Designing an antibody Fv against the bacterial YlxP-like protein

Target sequence: MVIGSIVLDLYIPHATSLKEKRMIVRSLKEKLKSKFNVSVSEVGNQDLWQSANIAVVFVSPEKRQTEKIMQSIINFVETNFPDIYINIYKELI

Starting Fv, numbered sequentially along each chain: VH: EVQLQQSGPELVKPGASVKISCKASGYTGTSFSMNWVKQSHGKNLEWIGLIAPRYGNTRYNQKFKGKATLTVDKSSRTAYMELLSLTSEDSAVYYCARLDRPTFRMDVWGAGTTVTVSS VL: DIQMTQTTSSLSASLGDRVTISCRASQDIGKFVHWYQQKPDGTVNLLIFYASELQSGVPSRFSGSGSGTDYSLTISNLEQEDIATYFCQQNLDLPFTFGGGTKLEIK

A model of the two together, with the target as the first chain:
Amino acid sequence: MVIGSIVLDLYIPHATSLKEKRMIVRSLKEKLKSKFNVSVSEVGNQDLWQSANIAVVFVSPEKRQTEKIMQSIINFVETNFPDIYINIYKELI
Amino acid sequence: EVQLQQSGPELVKPGASVKISCKASGYTGTSFSMNWVKQSHGKNLEWIGLIAPRYGNTRYNQKFKGKATLTVDKSSRTAYMELLSLTSEDSAVYYCARLDRPTFRMDVWGAGTTVTVSS
Amino acid sequence: DIQMTQTTSSLSASLGDRVTISCRASQDIGKFVHWYQQKPDGTVNLLIFYASELQSGVPSRFSGSGSGTDYSLTISNLEQEDIATYFCQQNLDLPFTFGGGTKLEIK
Repeated sequence: MVIGSIVLDLYIPHATSLKEKRMIVRSLKEKLKSKFNVSVSEVGNQDLWQSANIAVVFVSPEKRQTEKIMQSIINFVETNFPDIYINIYKELI
Repeated sequence: EVQLQQSGPELVKPGASVKISCKASGYTGTSFSMNWVKQSHGKNLEWIGLIAPRYGNTRYNQKFKGKATLTVDKSSRTAYMELLSLTSEDSAVYYCARLDRPTFRMDVWGAGTTVTVSS
Repeated sequence: DIQMTQTTSSLSASLGDRVTISCRASQDIGKFVHWYQQKPDGTVNLLIFYASELQSGVPSRFSGSGSGTDYSLTISNLEQEDIATYFCQQNLDLPFTFGGGTKLEIK
């Protein structure tokens, strides 16, 4: 059993209010949950307009499949959110 | 009121290129991407790609890579799509539509630009 | 790519009728579906977003429902101005894809 853990450190330069940032983050979380079998939560910077920390966690039977799923998640976020800068911290547990 | 004004119809020969425009009015800001949609034979809608206005980042439907090039002029709030190496299969109506990035809905569409490719 | 299928390509109904237009996705799309109306003159309007949310300015006789892979648009109390082609569109993942459209005609 392998646990995939991704932290997305987001910079959202076009957000002009906390409300707008929260709508963008909600869309990201809901799309991830719809596309992948994952648990997703905002874990930091909840009160910042242009910054968010998003944790994504899932279980997989083996390391190679876990890495493939992690890469698919990363690709999905980068593809569907083109104006968001993303630093990615990933870990297999 | 938000409006998208598209350039007029184009009659072009096979092998040529065409550049059509979509000018936005009635809003400011960078929370919208401009999307382009092809409609063939008054029926099928196909998403071509998008351009995000702040940094000009693009995403293309793989089907249209090499066929379409998307650009934007922020000062005039005008988006452009250039279609290359035209064939009769490129004859269609082309729409621009703005996409609200927080909600991912295409809430405003242009009237369409008809491109006719004939010999 | 996610395929969107509207099996009914045309549909005839009478004024005042209730009509339902169906759309099926090739995979679970988590309610990331929109409905568009294209008038005979080519004008395109957003009607419903996120499966069931009514766009501002759209008459309440339009409604959307569904989950998973199956979604529908319902028009109650059909009016003459509702003559149009109706498209579903998924927005879960790029490329965005549309159903083939359902043309609604009034008898």

Every structure and outcome here is a computed prediction, and none rests on a binding measurement.

Hypothetically, would VH Y55W with R59L make the Fv worse at binding the target or better? Much worse, by prediction. In CDR-H2, Tyr55 rests against target Pro13 and Tyr85, while Arg59 hydrogen-bonds to the backbone of Glu78 and Thr79 and touches Pro82. A leucine side chain cannot make those bonds, but the variant has no reliable placement, so either substitution could be responsible. The starting design remains the template.

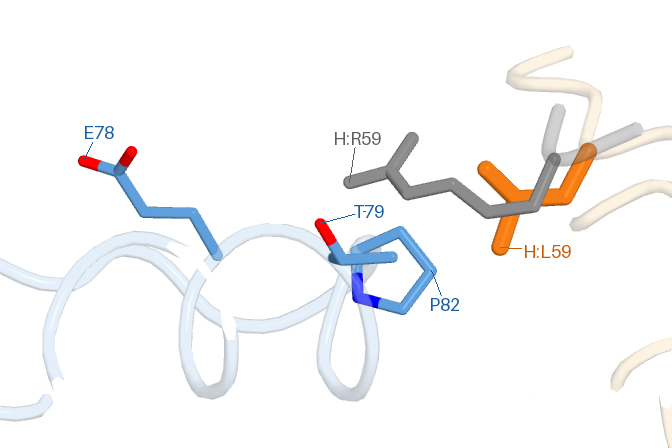
VH R59L near target Glu78, Thr79 and Pro82, with the old side chain gray, the new one orange and target residues blue. The close-ups each come from a single predicted structure, whose polar contacts are dashed; the description keeps to bonds found in a majority of the models.

Would VH R101G with VL G30L and L94T likely compromise the hold on the target? Yes, likely severely. VH Arg101 in CDR-H3 touches target His14 and forms a salt bridge with Asp83, which glycine cannot do. VL Gly30 in CDR-L1 grazes target Ser34, and VL Leu94 in CDR-L3 meets Thr79 while its backbone bonds to Asn80. The new complex is too uncertain to apportion blame.

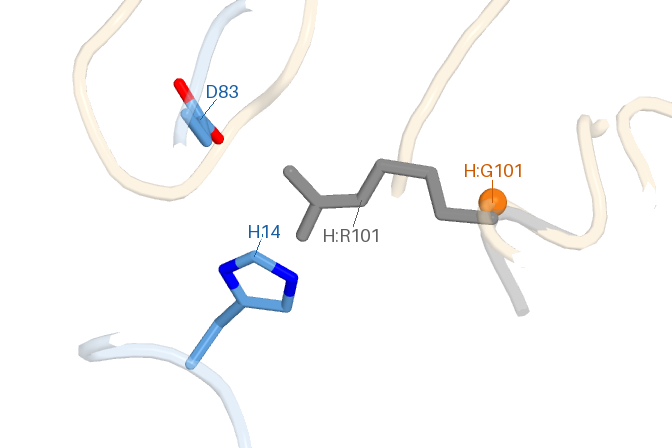
VH R101G, laid onto the template's pose, near target His14 and Asp83.

Briefly: VL D93Q and predicted binding? Impairs it greatly. Asp93 in CDR-L3 forms a salt bridge with target Lys35, hydrogen-bonds to Asn80 and touches Phe76. With glutamine, no dependable binding arrangement emerges. Glutamine is polar but longer and neutral, suggesting that charge or a short reach matters here.

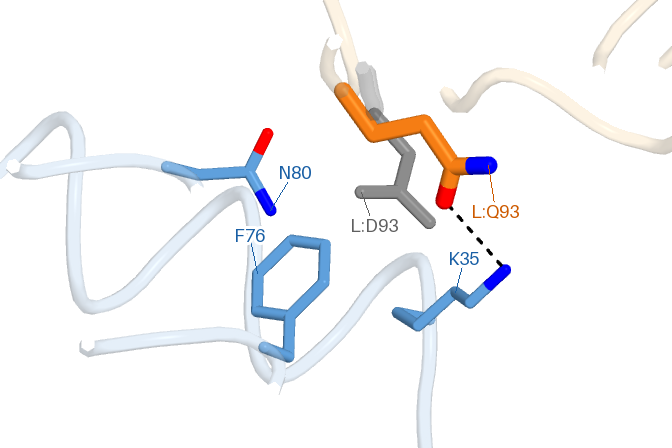
VL D93Q near target Lys35, Phe76 and Asn80.

Would VH Y55L and R59M with VL N91D be expected to bind worse or better? Far worse. The variant gives up the VH ring against target Pro13 and Tyr85 and the arginine that bonds to Glu78 and Thr79. It also adds charge in CDR-L3, where the backbone of VL Asn91 bonds to target Lys31. Its position on the target is unresolved, and so is the cause.

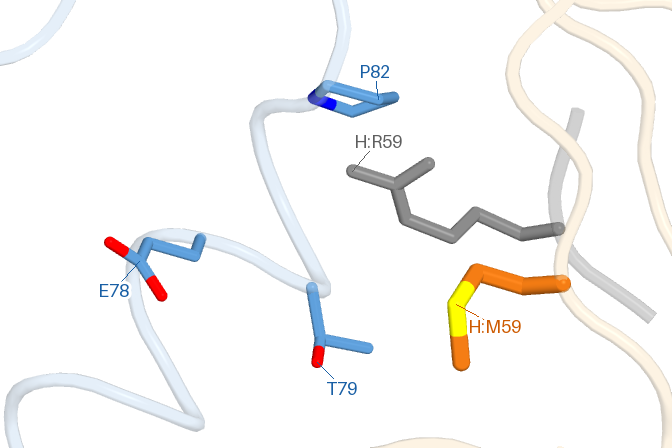
VH R59M near target Glu78, Thr79 and Pro82.

Would VL F32L, L92G and L94P likely loosen the hold? Yes, a large loss is predicted. VL Phe32 in CDR-L1 and Leu92 in CDR-L3 together cover target Glu30, Lys31 and Ser34, and both shrink. Proline at VL 94 lacks a backbone NH, which may cost the bond to target Asn80. These are only candidate causes, as the variant cannot be placed with confidence.

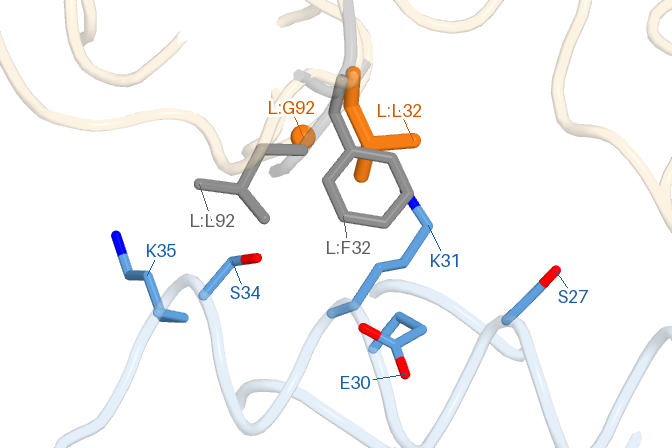
VL L92G and F32L, laid onto the template's pose, near target Ser27, Glu30, Lys31, Ser34 and Lys35.

Briefly: VH S31D and Y55H with VL L94P, and modelled binding? Impairs it sharply. VH Ser31 in CDR-H1 hydrogen-bonds to target Glu20, which an aspartate might repel. Histidine offers target Pro13 and Tyr85 a smaller ring, and proline again constrains CDR-L3. No trustworthy complex is available to separate these effects.

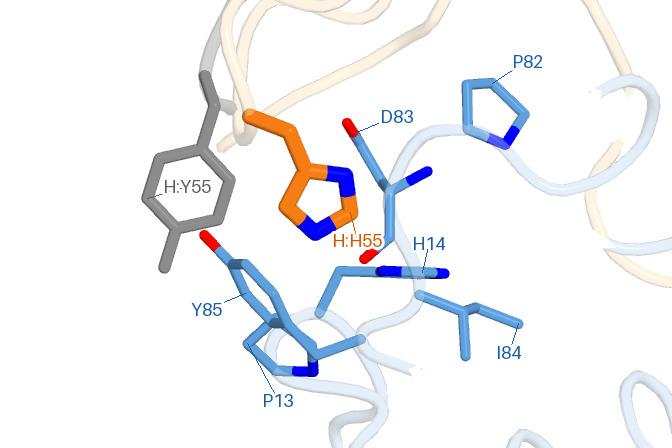
VH Y55H, laid onto the template's pose, near target Pro13, His14 and Pro82 through Tyr85.

Hypothetically, would VH R54Y with Y55R make binding worse or better? Better, the prediction says. These CDR-H2 neighbors swap side chains. Arg54 touches target Pro13, whereas Tyr54 covers both Pro13 and Tyr85. The new Arg55 lies along target Asp83 and Tyr85, hydrogen-bonds to the backbone of Pro82 and Ile84, and bonds to Asp83 through its own backbone. The pair seems to keep the aromatic contact while adding donors for exposed backbone carbonyls. This variant becomes the template.

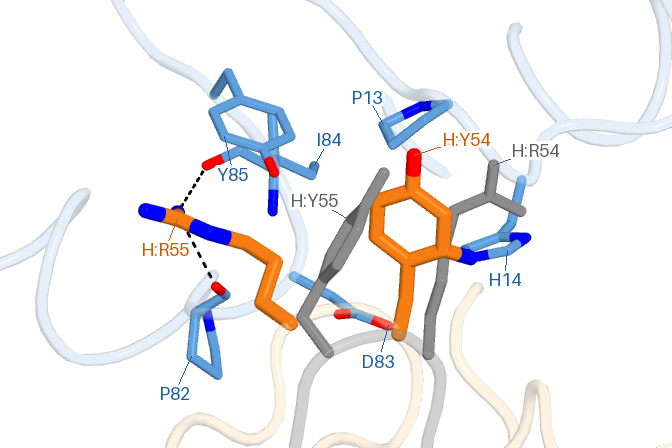
VH Y55R and R54Y near target Pro13, His14 and Pro82 through Tyr85.

Would VL D93L likely compromise the hold? Yes, probably badly. Leucine might suit target Phe76, but it can replace neither the salt bridge to Lys35 nor the hydrogen bond to Asn80, and the Fv finds no convincing position. Polar and nonpolar neutral replacements both fare poorly, which points to the carboxylate.

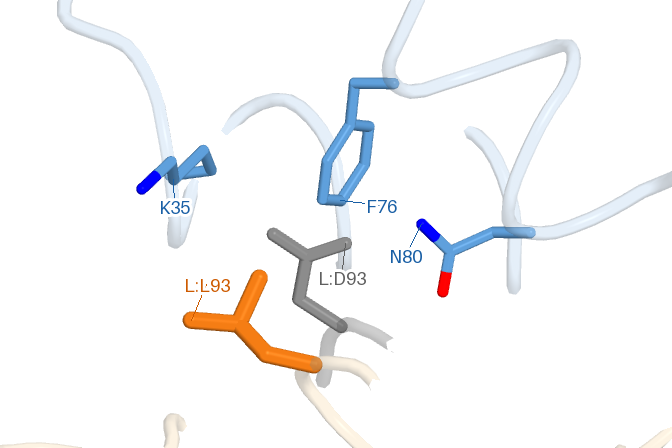
VL D93L near target Lys35, Phe76 and Asn80.

Briefly: VH R101L and predicted binding? Improves it. In this template Arg101 has already lost its salt bridge to target Asp83 and simply leans on His14. Leucine keeps that contact, and neighboring VH Pro102 gains one with target Glu20. An unpaired, flexible arginine may be a needless cost here. Leu101 joins the template.

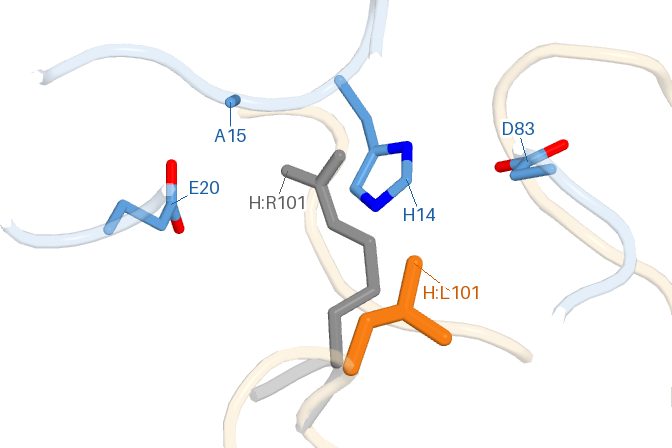
VH R101L near target His14, Ala15, Glu20 and Asp83.

Would VH R59S and F104I with VL L94Y make modelled binding worse or better? Much worse. VH Ser59 loses the bonds to target Glu78 and Thr79. In CDR-H3, Phe104 sits against target Ser27, Lys31 and Phe81, which Ile104 only brushes. VL Tyr94 touches target Thr79 and Asn80 but lacks the backbone bond. VH Ser31 also loses its bonds to target His14 and Glu20. These scattered losses apparently outweigh a new contact between VH Leu101 and target Ile84.

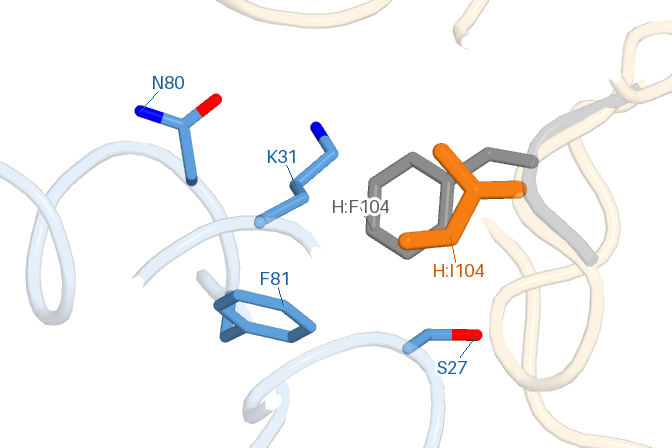
VH F104I near target Ser27, Lys31, Asn80 and Phe81.

Would VH T30S with L101P likely weaken the hold? Yes, that is the prediction. Thr30 in CDR-H1 touches target His14, and serine, a methyl group smaller, does not stay in contact. Pro101 still meets His14, but VH Ser31, Ala52 and Asn57 lose interactions with target Glu20, Asp83 and Pro82, respectively. Either substitution might shift the loops.

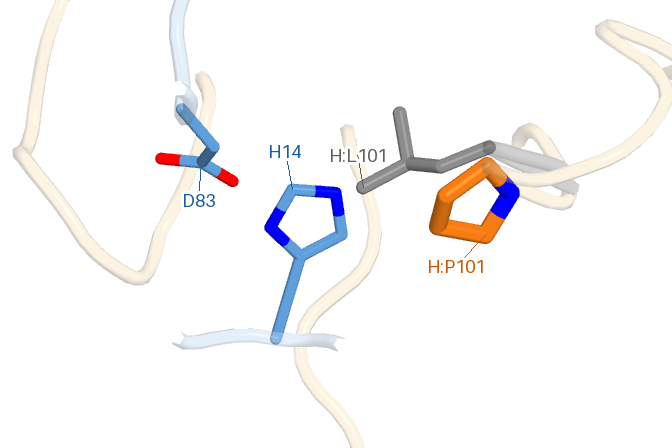
VH L101P near target His14 and Asp83.

Briefly: VL I29V, F32W and V33L, and expected binding? Improves it. Like phenylalanine, Trp32 covers target Glu30 and Lys31, but it also reaches Ser27 and hydrogen-bonds to Ser34. CDR-L1 positions 29 and 33 make no lasting target contact before or after. VL Lys31 gains a salt bridge to target Glu30, and the VL Leu92 backbone bonds to target Lys31, while VH Arg55, Arg59 and Leu101 each give up an interaction. The larger, hydrogen-bonding ring is a plausible contributor, though its neighbors may help position it. All three enter the template.

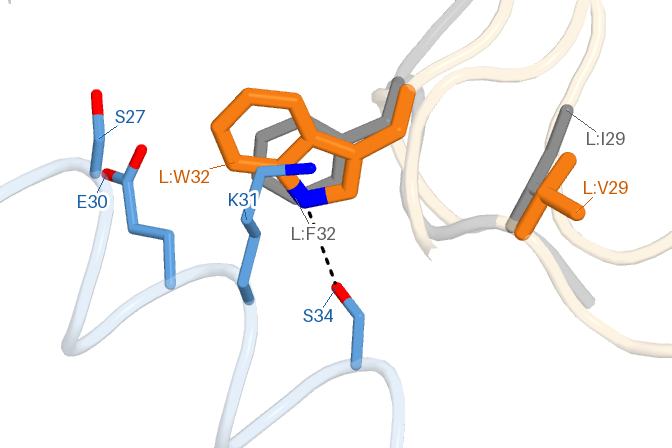
VL F32W and I29V near target Ser27, Glu30, Lys31 and Ser34.

Hypothetically, would VL L94D make binding worse or better? Worse, as modelled. Leucine rests on target Thr79 and bonds through its backbone to Asn80, whereas aspartate hardly reaches either. Nearby, VH Asn57 and Arg59 lose their bonds to target Pro82 and Glu78, although CDR-H1 gains contacts with His14. Leucine's nonpolar shape probably helps seat this part of the interface, so it stays.

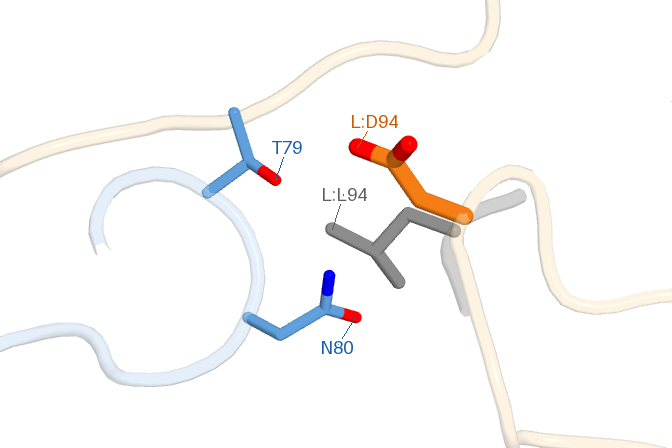
VL L94D near target Thr79 and Asn80.

Would VH R55K with R59K likely compromise the hold? Unlikely; it probably stays about the same. Lys55 keeps the contacts with target Asp83 and Tyr85 but drops the bond to Ile84. Lys59 touches target Thr79 without arginine's bonds to the backbone. VH Asn57 loses its bond to target Pro82, and VH Ser31 gains one to His14. Long, positive side chains may matter more than the individual bonds. The template keeps its arginines.

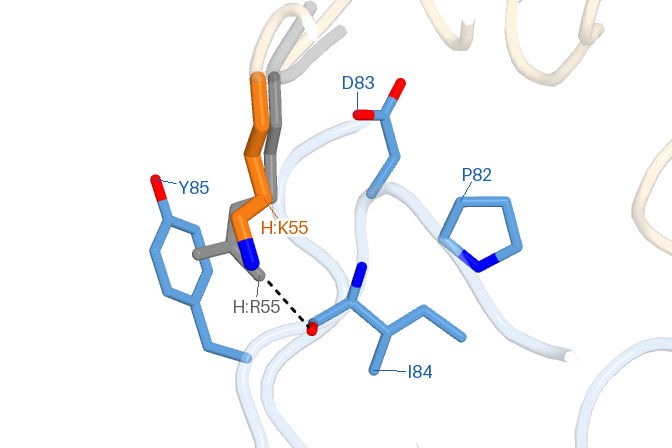
VH R55K near target Pro82, Asp83, Ile84 and Tyr85.

Briefly: VH L50R with Y54D, and predicted binding? Impairs it. In CDR-H2, Tyr54 now lies against target Pro13, His14 and Asp83, and aspartate trades this for a negative charge beside Asp83. VH Leu50 only grazes target Pro82, while Arg50 contacts it and bonds to the Thr79 backbone, but VH Arg59 loses its own bonds there. Charge repulsion and competition between the arginines could both contribute.

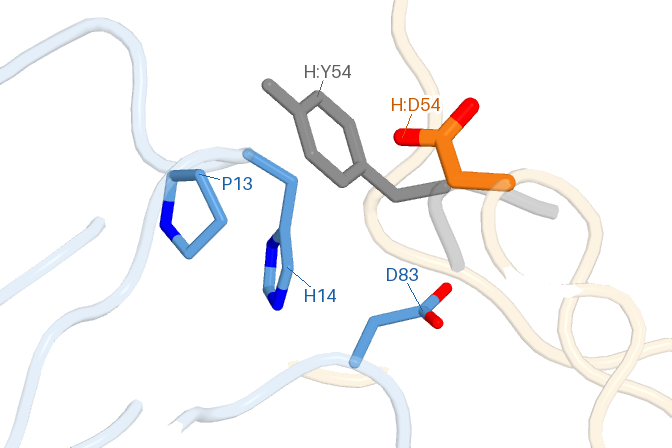
VH Y54D near target Pro13, His14 and Asp83.

Would VH L101K, P102L and F104L be expected to bind worse or better? Neither. Leu101 now only skims target His14 and Asp83, whereas Lys101 bonds to the His14 backbone and forms a salt bridge with Glu20. VH Ser31 loses its bonds to those same residues, perhaps cancelling the gain. Like proline, Leu102 meets target Glu20, Met23 and Ile24 and keeps a backbone bond to Ser27. Leu104 preserves phenylalanine's contacts. The template is unchanged.

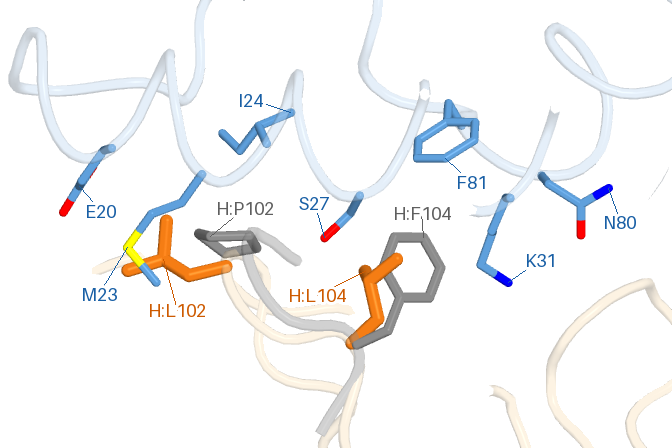
VH P102L and F104L near target Glu20, Met23, Ile24, Ser27, Lys31, Asn80 and Phe81.

Would VH A52L likely compromise the hold? Unlikely; little change is predicted. Both side chains touch target Pro82 and Asp83 from CDR-H2. With leucine, VH Tyr54 and Arg55 lose their bonds to Asp83, while Arg55 gains bonds to Pro82 and Tyr85. The extra bulk seems merely to rearrange contacts, and Ala52 stays.

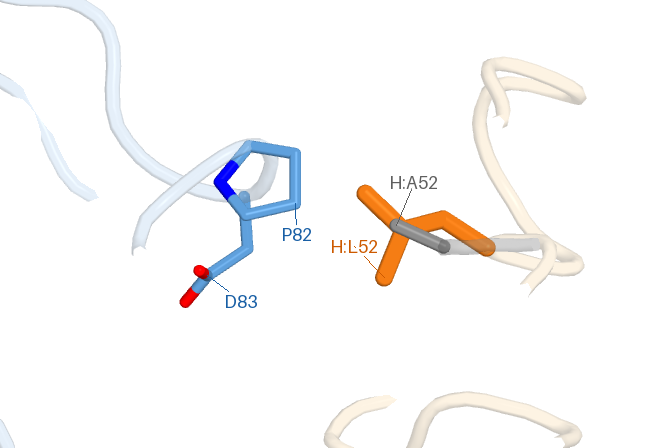
VH A52L near target Pro82 and Asp83.

The best design carries VH R54Y, Y55R and R101L with VL I29V, F32W and V33L. It is predicted to bind far better than the start, with a confidently modelled interface.

Final sequence: VH: EVQLQQSGPELVKPGASVKISCKASGYTGTSFSMNWVKQSHGKNLEWIGLIAPYRGNTRYNQKFKGKATLTVDKSSRTAYMELLSLTSEDSAVYYCARLDLPTFRMDVWGAGTTVTVSS VL: DIQMTQTTSSLSASLGDRVTISCRASQDVGKWLHWYQQKPDGTVNLLIFYASELQSGVPSRFSGSGSGTDYSLTISNLEQEDIATYFCQQNLDLPFTFGGGTKLEIK

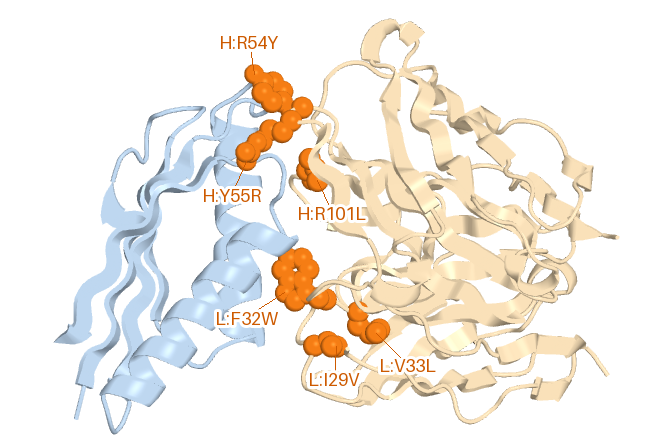
The final complex, with the target pale blue, the Fv pale orange and side chains that differ from the start as orange spheres.

Against this target, the predictions most clearly favor aspartate at VL 93, facing Lys35 and Asn80, and leucine at VL 94, against Thr79. The target helix from Glu20 to Ser34 appears to suit nonpolar side chains at VH 102 and 104 and tryptophan at VL 32, accompanied by VL Val29 and Leu33. Around target Pro13 and Glu78 through Tyr85, the favored arrangement is tyrosine at VH 54 with long, positive side chains at VH 55 and 59. Leucine is preferred to an unpaired arginine at VH 101.

The predictions argue against neutral replacements at VL 93 and aspartate at VL 94. More tentatively, because these changes come only in groups, they discourage an acid facing target Asp83, uncharged residues at VH 59, and proline at VL 94 or VH 101.